The target was ferredoxin–NADP reductase from Oenococcus oeni.

Target sequence: MDNEIFDIAIIGAGPAGLFAQFYAGLRELKTALIEATPRIGGQITALYPEKTILDVAGFLGISGRDLVNELKLQTDLVDSKTFLNSEVTNLKKIASHFEIEINHHASFLAKSVIIASGNGSFSPRKIDVPGSSEAEQSGMLTYLLPGLSEVADKDFAVVGGGNTAVDYAVELIDHDCHVSLIHRRDNFRAMESSVTKLKNSRRTNFLTPMKITGLSPKKEKLEIELQSVPDGAVKRVSVDRLIGGFGFTASSRTINQWEEFPEQFNQGFLTNEAQMTSIAGIFAIGDASIYPGKSDLIATAFGEAPTAINQAVNYFDPDRGGPQHSTSLNKKEVFKHDRIKSRYNS

Starting minibinder, 81 residues: SEKVTIEIEGDSPEALEKALWEIFERALELGGEVYIEWEGNELYIEVEGLPKEALERIKELAEKIARETGVKVKIRIKEEK

This is the structural model for those sequences.
């Protein structure tokens, strides 16, 4: 992220942020969607991907996972940038722009900001050993599965002892990966059938009881330093990627270190009817926002997103005019999508 | 410091997710930190960073959810060293 200036930076890739990204694309705005984790979906992906959601208009029941997939299909229709593994560590005003600091060192500029990160900070429980920050910055250490279409024959390490770590390992061997499963105990607190599947696979290497004591990203591989729990013997392994499977930590306090930090009430940023916070040019939507009469529903967030986008335009480019009644997207291009085509032409 | 450890077990994924969401939401409203992990068919939750009064309110909420949904809960307030 260099000297590029975005019209809008959207913090958080849950449902609210994804829809805001799509709507901004319909307005032909240059946007950055910033997500601290390796995957989109926010709380849905982390907490209830399999829950059937009944109150999203247009769907007669939809799983959280499928809702996120539908939102991704919408964002694929627009030209925008998504920055995964990118924690916003500071936000400050520079002249007429905002500087968004990512992972304590990289930054870029935006004319306005939309906070869509839910109610508080939400992140996986992370490894904290020498070299872990560098490994994460390189993308070799993550906390969620990568896209699985191009991972065959790669060497993964997965660390953890519960269902999260075991489920990650099972998914990886099912996609022809080699997996070193690292845990400080010999036994796993996970579904017995999944553990048995791993034990029966020649693609699984159990590194137990061991703990990670250091990480060293190299040119193409991540070197993992391990220590045997019983006797302290040191071992080193080299993998393409390490995935942490420790669950998640949430806190209402982690983002209050920003230089531009809007006023909060009950864990949400106070907004007016324009979705603007106490800081001009910074907006909040979804569970990150609070105002009189707010309902904390996905449907409400979908209504807030267009409001916030249009009011951000009024903030940084008031001469641009209001939203058009129809999108400026080429209708022929939209109607060429197979699912849209089958609904309108059949 | 003190923390509440909550272990929740049940046969219904919907009941477990409801319990998780209610405890998670309340803990964050009170300003606490929440650690969450699925362990087999069990849900493990730690809440910390709250005064003892607020931790007791989280405990009471978990007990109420157990009565309303039929999930089994084990709840402890303990000091970590």
């Amino acid at each position: 992220m260099d000297n590029e200036i975005f019209d809008i930076a959207i913090i958080g890739a849950g449902p609210a942020g994804l829809f805001a990204q799509f709507y901004a694309g319909l307005r032909e705005l240059k946007t950055a969607l910033i997500e601290a984790t390796p995957r989109i979906g926010g709380q849905i992906t982390a907490l209830y991907p399999e829950k059937t959601i009944l109150d999203v208009a247009g769907f007669l029941g939809i799983s959280g996972r499928d809702l996120v997939n539908e939102l991704k299909l919408q964002t694929d229709l627009v030209d925008s940038k998504t920055f995964l593994n990118s924690e916003v560590t500071n936000l400050k005003k520079i002249a007429s722009h905002f500087e968004i600091e990512i992972n304590h060192h990289a930054s870029f500029l935006a004319k306005s900001v939309i906070i869509a990160s839910g109610n508080g900070s939400f992140s996986p429980r992370k490894i904290d050993v020498p070299g872990s920050s560098e490994a994460e910055q390189s993308g070799m250490l993550t906390y969620l599965l990568p896209g699985l279409s191009e991972v065959a024959d790669k060497d993964f390490a997965v660390v953890g002892g519960g269902n999260t770590a075991v489920d990650y390992a099972v998914e990886l061997i099912d996609h022809d990966c080699h997996v070193s499963l690292i845990h400080r105990r010999d036994n796993f607190r996970a579904m017995e059938s999944s553990v048995t599947k791993l034990k029966n696979s020649r693609r699984t290497n159990f590194l137990t009881p061991m703990k990670i004591t250091g990480l060293s990203p190299k040119k193409e591989k991540l070197e993992i330093e391990l220590q045997s729990v019983p006797d302290g013997a040191v071992k080193r392994v080299s993998v393409d990627r390490l995935i942490g499977g420790f669950g998640f930590t949430a806190s209402s306090r982690t983002i209050n270190q920003w230089e531009e930090f809007p006023e909060q009430f009950n864990q949400g940023f106070l907004t007016n009817e324009a979705q603007m916070t106490s800081i001009a040019g910074i907006f909040a939507i979804g569970d990150a926002s609070i105002y009189p009469g707010k309902s904390d529903l996905i449907a409400t967030a979908f209504g807030e997103a267009p409001t916030a986008i249009n009011q951000a335009v009024n903030y940084f480019d008031p001469d641009r005019g209001g939203p058009q009644h129809s999108t400026s997207l080429n209708k022929k291009e939209v109607f060429k999508h197979d699912r849209i085509k089958s609904r309108y032409n059949s | 410091s003190e923390k509440v450890t909550i272990e929740i077990e049940g046969d219904s994924p919907e009941a477990l997710e409801k319990a998780l969401w209610e405890i998670f939401e309340r803990a964050l409203e009170l300003g606490g930190e929440v650690y969450i992990e699925w362990e087999g068919n069990e849900l493990y939750i730690e809440v910390e960073g709250l005064p003892k009064e607020a931790l007791e309110r989280i405990k009471e909420l978990a007990e109420k959810i157990a009565r309303e949904t039929g999930v089994k809960v084990k709840i402890r307030i303990k000091e970590e060293k």

Every structure and effect on binding reported here came from computation, not experiment.

The first variant carried four replacements in the binder: L30R in the first helix, and V34Y, Y35Q and E39Y in the second strand. The starting design had no reliable placement on the target, so the old residues had no contacts to assign. The prediction was no gain, no loss. The variant could not be placed reliably either, and the starting design remained the parent sequence.

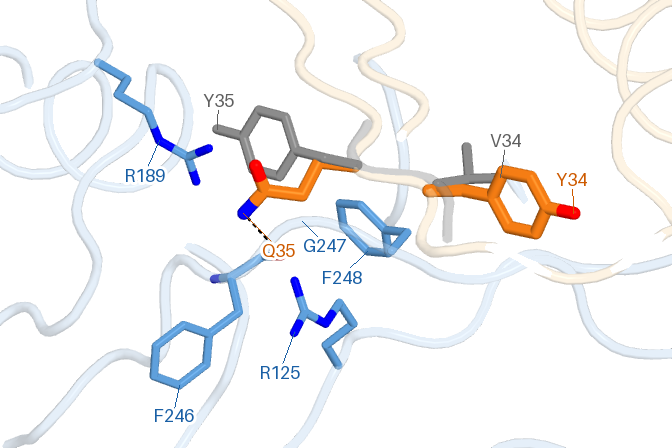
Binder replacements Y35Q and V34Y with target R125, R189, F246, G247 and F248, the old binder overlaid on the new pose (old side chains gray, new ones orange, target residues blue). In every panel, a dashed line is a polar contact in that particular model; the text follows the consensus of the predictions, so the two can differ.

Next came E7R in the binder's first strand, F24L in its first helix and Y44T in its third strand, all at positions without known partners. This was likely as poor a binder as the parent sequence. Reversing a charge and removing two aromatic rings produced no trustworthy complex, and the variant was set aside.

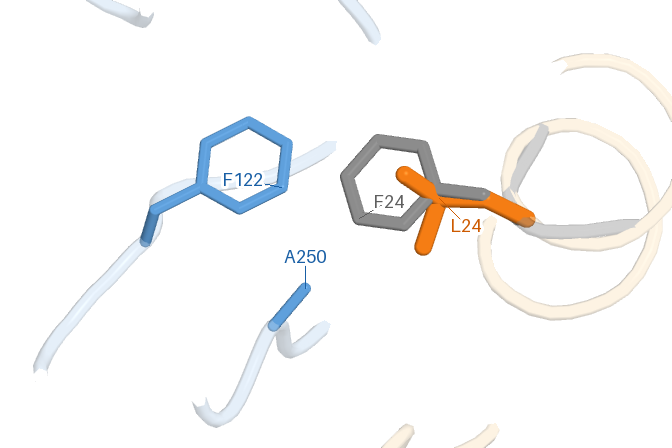
Binder F24L with target F122 and A250, the old binder overlaid on the new pose.

E7R and Y44T were then combined with W21Y, which put a smaller ring in the first helix. W21 likewise had no assignable contacts. According to the model, the set likely had no effect on binding. The binder's position stayed uncertain, and the parent sequence was retained.

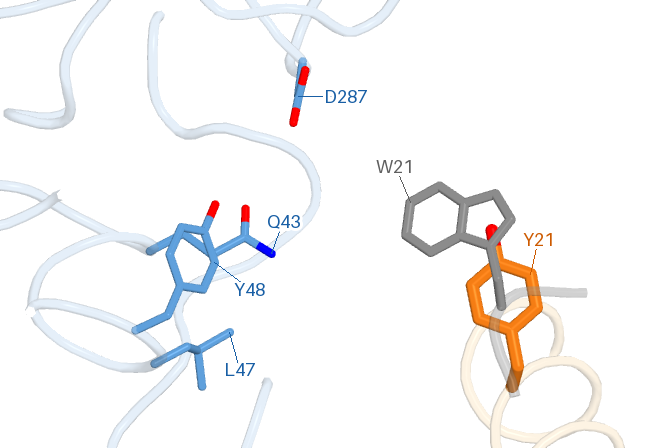
Binder W21Y with target Q43, L47, Y48 and D287.

F24M and E25N in the first helix were tried with E37L in the second strand, exchanging a ring for a flexible side chain and removing two negative charges. None of the old residues had an established partner. In this variant, the predicted interaction with the target stayed just as poor. No dependable interface emerged, and nothing was carried forward.

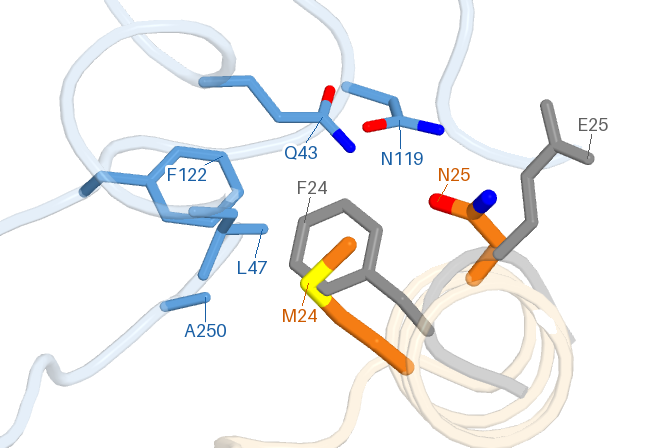
Binder F24M and E25N with target Q43, L47, N119, F122 and A250.

Another variant joined E7R, W21Y and F24L with Y44W, shrinking two helix side chains and enlarging one on the third strand, again with no earlier contacts to go by. The computed result was neither a gain nor a loss, and the binder still lacked a credible docking position. It nevertheless became the parent sequence, so all four replacements went forward without evidence that any had helped.

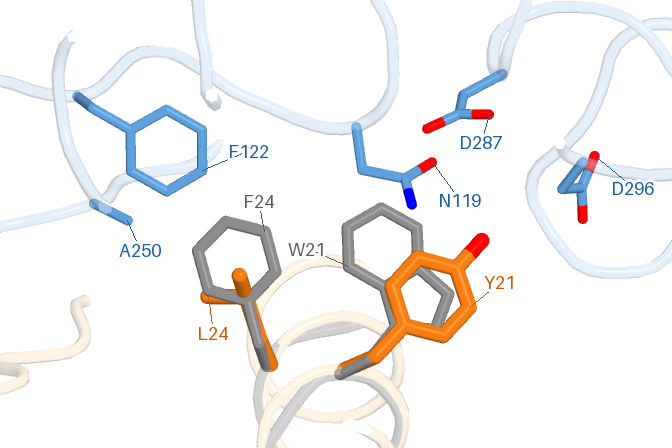
Binder F24L and W21Y with target N119, F122, A250, D287 and D296, the old binder overlaid on the new pose.

On that background, W38F in the second strand and W44T in the third removed two tryptophans whose contacts were undetermined. The resulting binder was likely about on par with the parent sequence. Phenylalanine at 38 with threonine at 44 gave no settled arrangement on the target, and the pair was not kept.

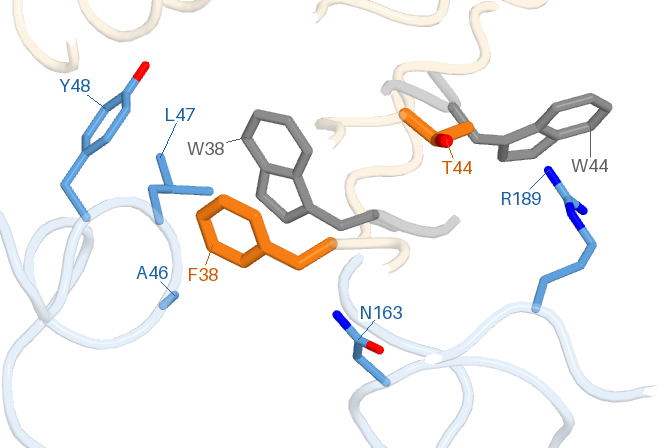
Binder W38F and W44T with target A46, L47, Y48, N163 and R189.

W44T was next paired with Y35F, which took the hydroxyl off a second-strand tyrosine with no defined partner. The calculation suggested that binding likely stayed equally poor. Without a believable complex, the hydroxyl's role could not be judged, and the parent sequence stood.

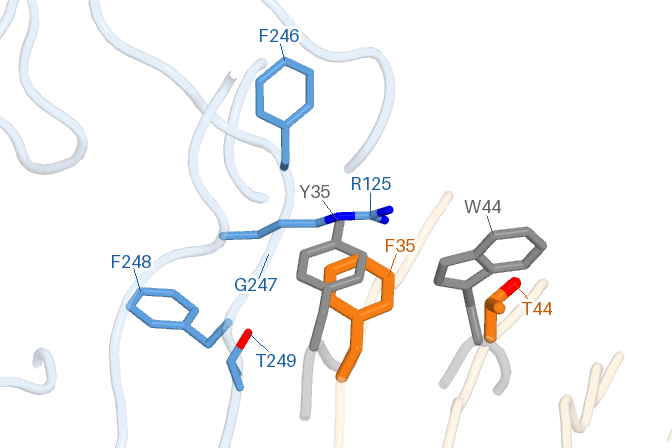
Binder Y35F and W44T with target R125, F246, G247, F248 and T249.

W38L with W44T replaced the same two tryptophans as before, this time leaving no ring at either position. The modelled interaction remained about where it had been. There were still no contacts firm enough to interpret, and the variant was left behind.

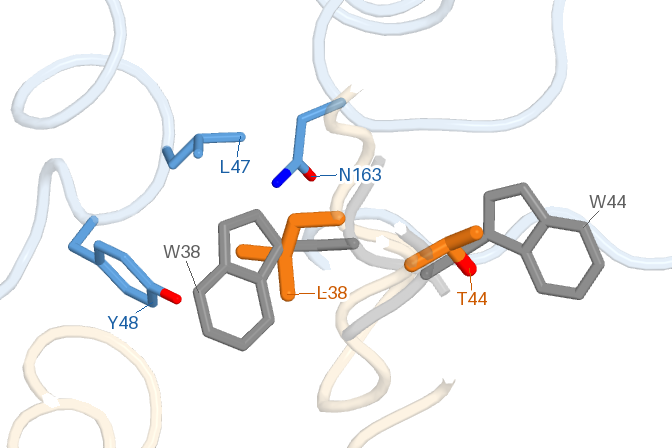
Binder W38L and W44T with target L47, Y48 and N163.

W44E alone put a negative charge in place of the third-strand tryptophan, which had no identified target contact. The W44E variant was predicted to be no better and no worse. It too failed to dock convincingly, leaving the parent sequence unchanged.

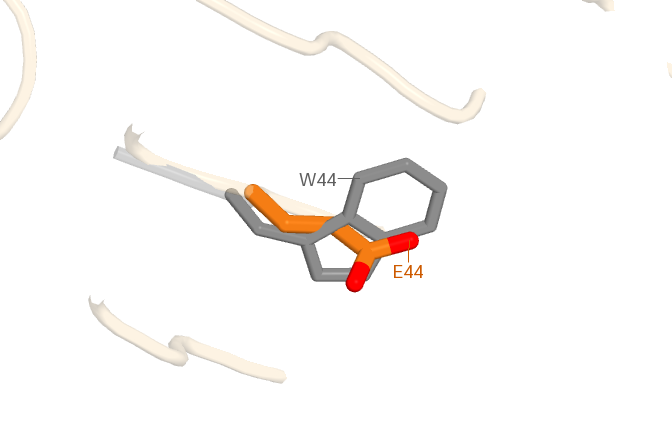
Binder W44E, with no target residue near enough to draw.

W38F was then combined with W44Y, which restored the starting tyrosine. Neither tryptophan had a known partner in the parent sequence. This was likely a far better binder, and it became the parent sequence. The binder now took up a defined position, with F38 resting against target L47 and N163 and forming a backbone-to-backbone hydrogen bond with N163. Nearby, the backbone of binder I36 bonded to that of target F248, suggesting that the second strand paired edge to edge with a target strand.

The smaller ring at 38 may have let that edge approach the target. F38 had not sufficed alongside T44, however, so position 44 also mattered. Y44 made no lasting target contact, and an indirect effect on the binder's sheet was only a guess.

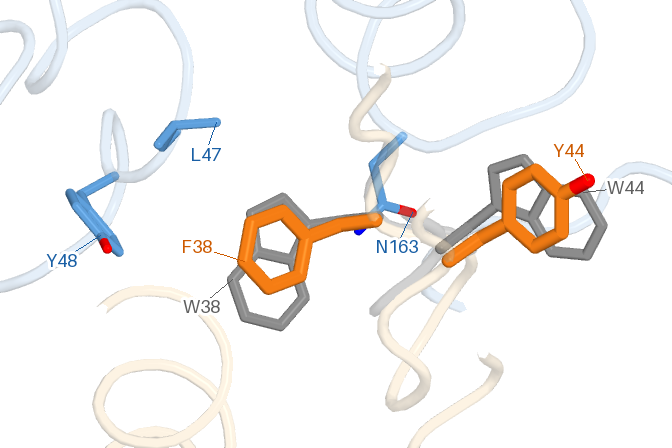
Binder W38F and W44Y with target L47, Y48 and N163.

The following variant carried E29Y, I36F and Y44W. Binder E29, in the first helix, had only grazed target Q267, I36 had leaned on target L47 while bonding to the F248 backbone, and Y44 had no regular partner. From what the model said, the set likely diminished binding slightly, and it was not adopted.

Y29 lay against target Q267 and hydrogen-bonded to it through its own backbone. F36 kept the strand bond and touched target L47, F122 and F248, while W44 found no stable contact. Elsewhere, binder E37 lost its hydrogen bonds to target T164 and the G247 backbone. Those losses may have outweighed the added packing, though no single replacement could be blamed.

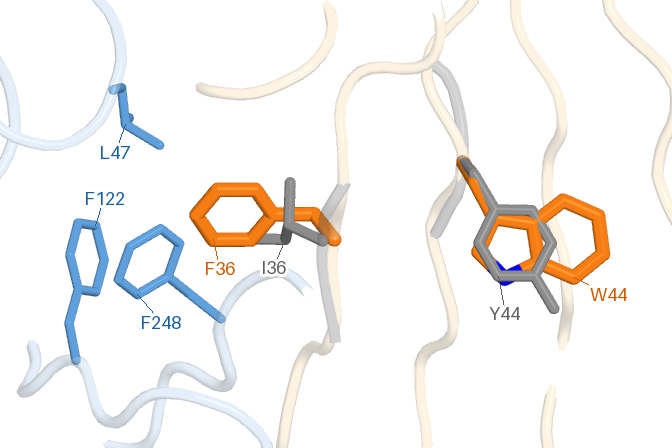
Binder I36F and Y44W with target L47, F122 and F248.

L28W, F38W and Y44T were tried together. Binder L28, in the first helix, had sat against target A250 and S251, F38 had engaged target L47 and N163, and Y44 had made no persistent contact. In this variant, the predicted interaction was greatly weakened, and the parent sequence was retained. The binder could no longer be placed with confidence. Tryptophan might have crowded either packing site, and both W38 and T44 had appeared only in poorly docked designs, but the three effects could not be separated.

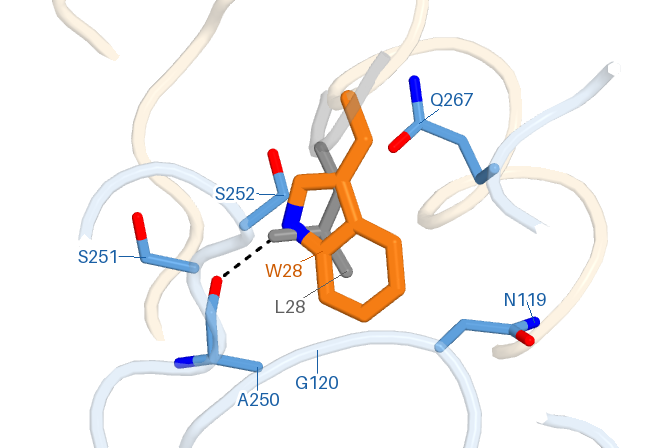
Binder L28W with target N119, G120, A250, S251, S252 and Q267.

Another set comprised L24Q in the first helix with I36R and E39Y in the second strand. Binder L24 had touched target F122, I36 had contacted L47 and the F248 backbone, and E39 had formed a salt bridge with target R189. The variant was a keeper, predicted to bind slightly better, and it became the parent sequence.

Q24 now met target A250, while R36 lay against F122 and preserved the backbone bond to F248. Y39 packed against target G162 and R189, and binder E42 took up a salt bridge with R189. Binder E37 lost its bond to the target G247 backbone. Arginine's long side chain can lie along an aromatic ring, which may have suited both the R36 and Y39 pairings while E42 supplied the countercharge for R189. The small gain belonged to the set as a whole.

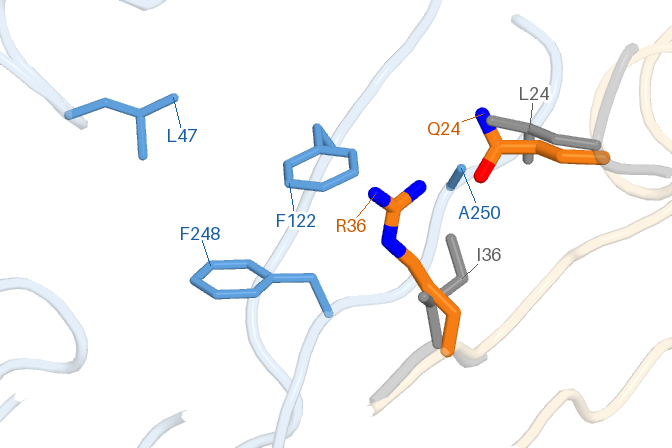
Binder I36R and L24Q with target L47, F122, F248 and A250.

Y21W alone returned the starting tryptophan to the first helix, where Y21 had no consistent contact with the target. This was likely a far poorer binder than the parent sequence, and it was dropped. The defined binding position disappeared. The contacts did not explain this, although the larger ring might have disturbed the helix or obstructed its approach to the target.

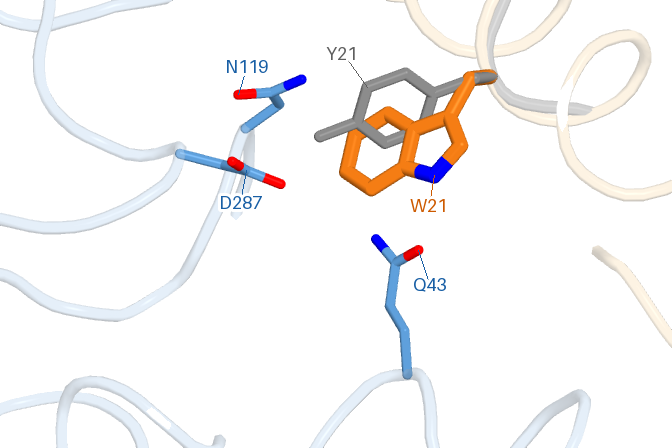
Binder Y21W with target Q43, N119 and D287, the old binder overlaid on the new pose.

G40V added a branched side chain to the loop between the binder's second and third strands, where the G40 backbone had hydrogen-bonded to target N163. By the model's account, G40V likely diminished binding greatly, and it was rejected. No reliable complex remained. Glycine can adopt backbone angles that valine disfavors, so the replacement may have distorted the turn that presented the backbone to N163.

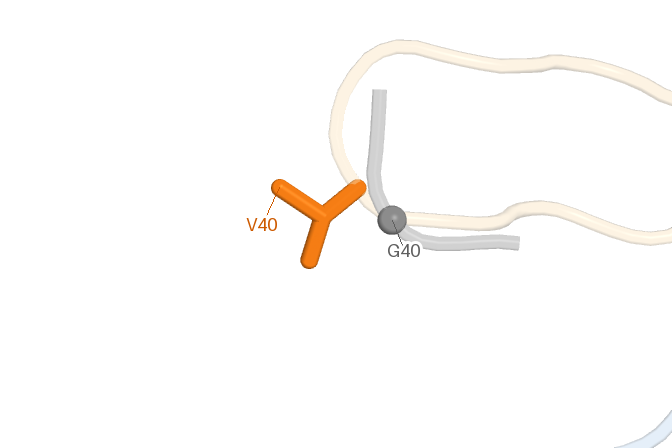
Binder G40V, the old binder overlaid on the new pose, with no target residue near enough to draw.

The best design overall was the variant that introduced L24Q, I36R and E39Y. It differed from the start by E7R, W21Y, F24Q, I36R, W38F and E39Y. It was predicted to bind far better than the starting design, although its modelled interface was still weak.

Final sequence: SEKVTIRIEGDSPEALEKALYEIQERALELGGEVYREFYGNELYIEVEGLPKEALERIKELAEKIARETGVKVKIRIKEEK

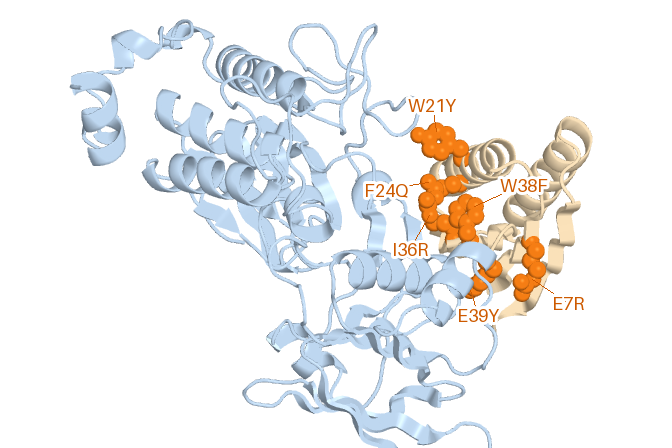
The whole final complex, with the target pale blue, the binder pale orange and the side chains that differ from the start as orange spheres.

The predictions favored a binder that laid its second strand along the target, with backbone hydrogen bonds from binder V34, R36 and F38 to target A250, F248 and N163, respectively. The preferred combination was phenylalanine at 38, glycine at 40 and tyrosines at 21 and 44, though neither tyrosine steadily touched the target. Glutamine at 24, arginine at 36 against target F122 and tyrosine at 39 against target R189 were modestly favored as a group.

Other binder residues supported the modelled interface without being tested singly. L28 offered a medium-sized nonpolar side chain to target A250, S251, S252 and Q267. Y35 set its ring against target R125 and F246 through F248 and hydrogen-bonded to the F246 backbone, while E37 bonded to target T164. Acidic E42 and E46 paired with target R189 and R125, respectively, whereas binder R7 put a like charge near R189, a possible liability. The predictions argued most clearly against tryptophan at 21 and valine at 40, and also against the combination of W28, W38 and T44. More tentatively, they disfavored extra aromatic packing that came at the expense of the hydrogen bond from binder E37 to target T164.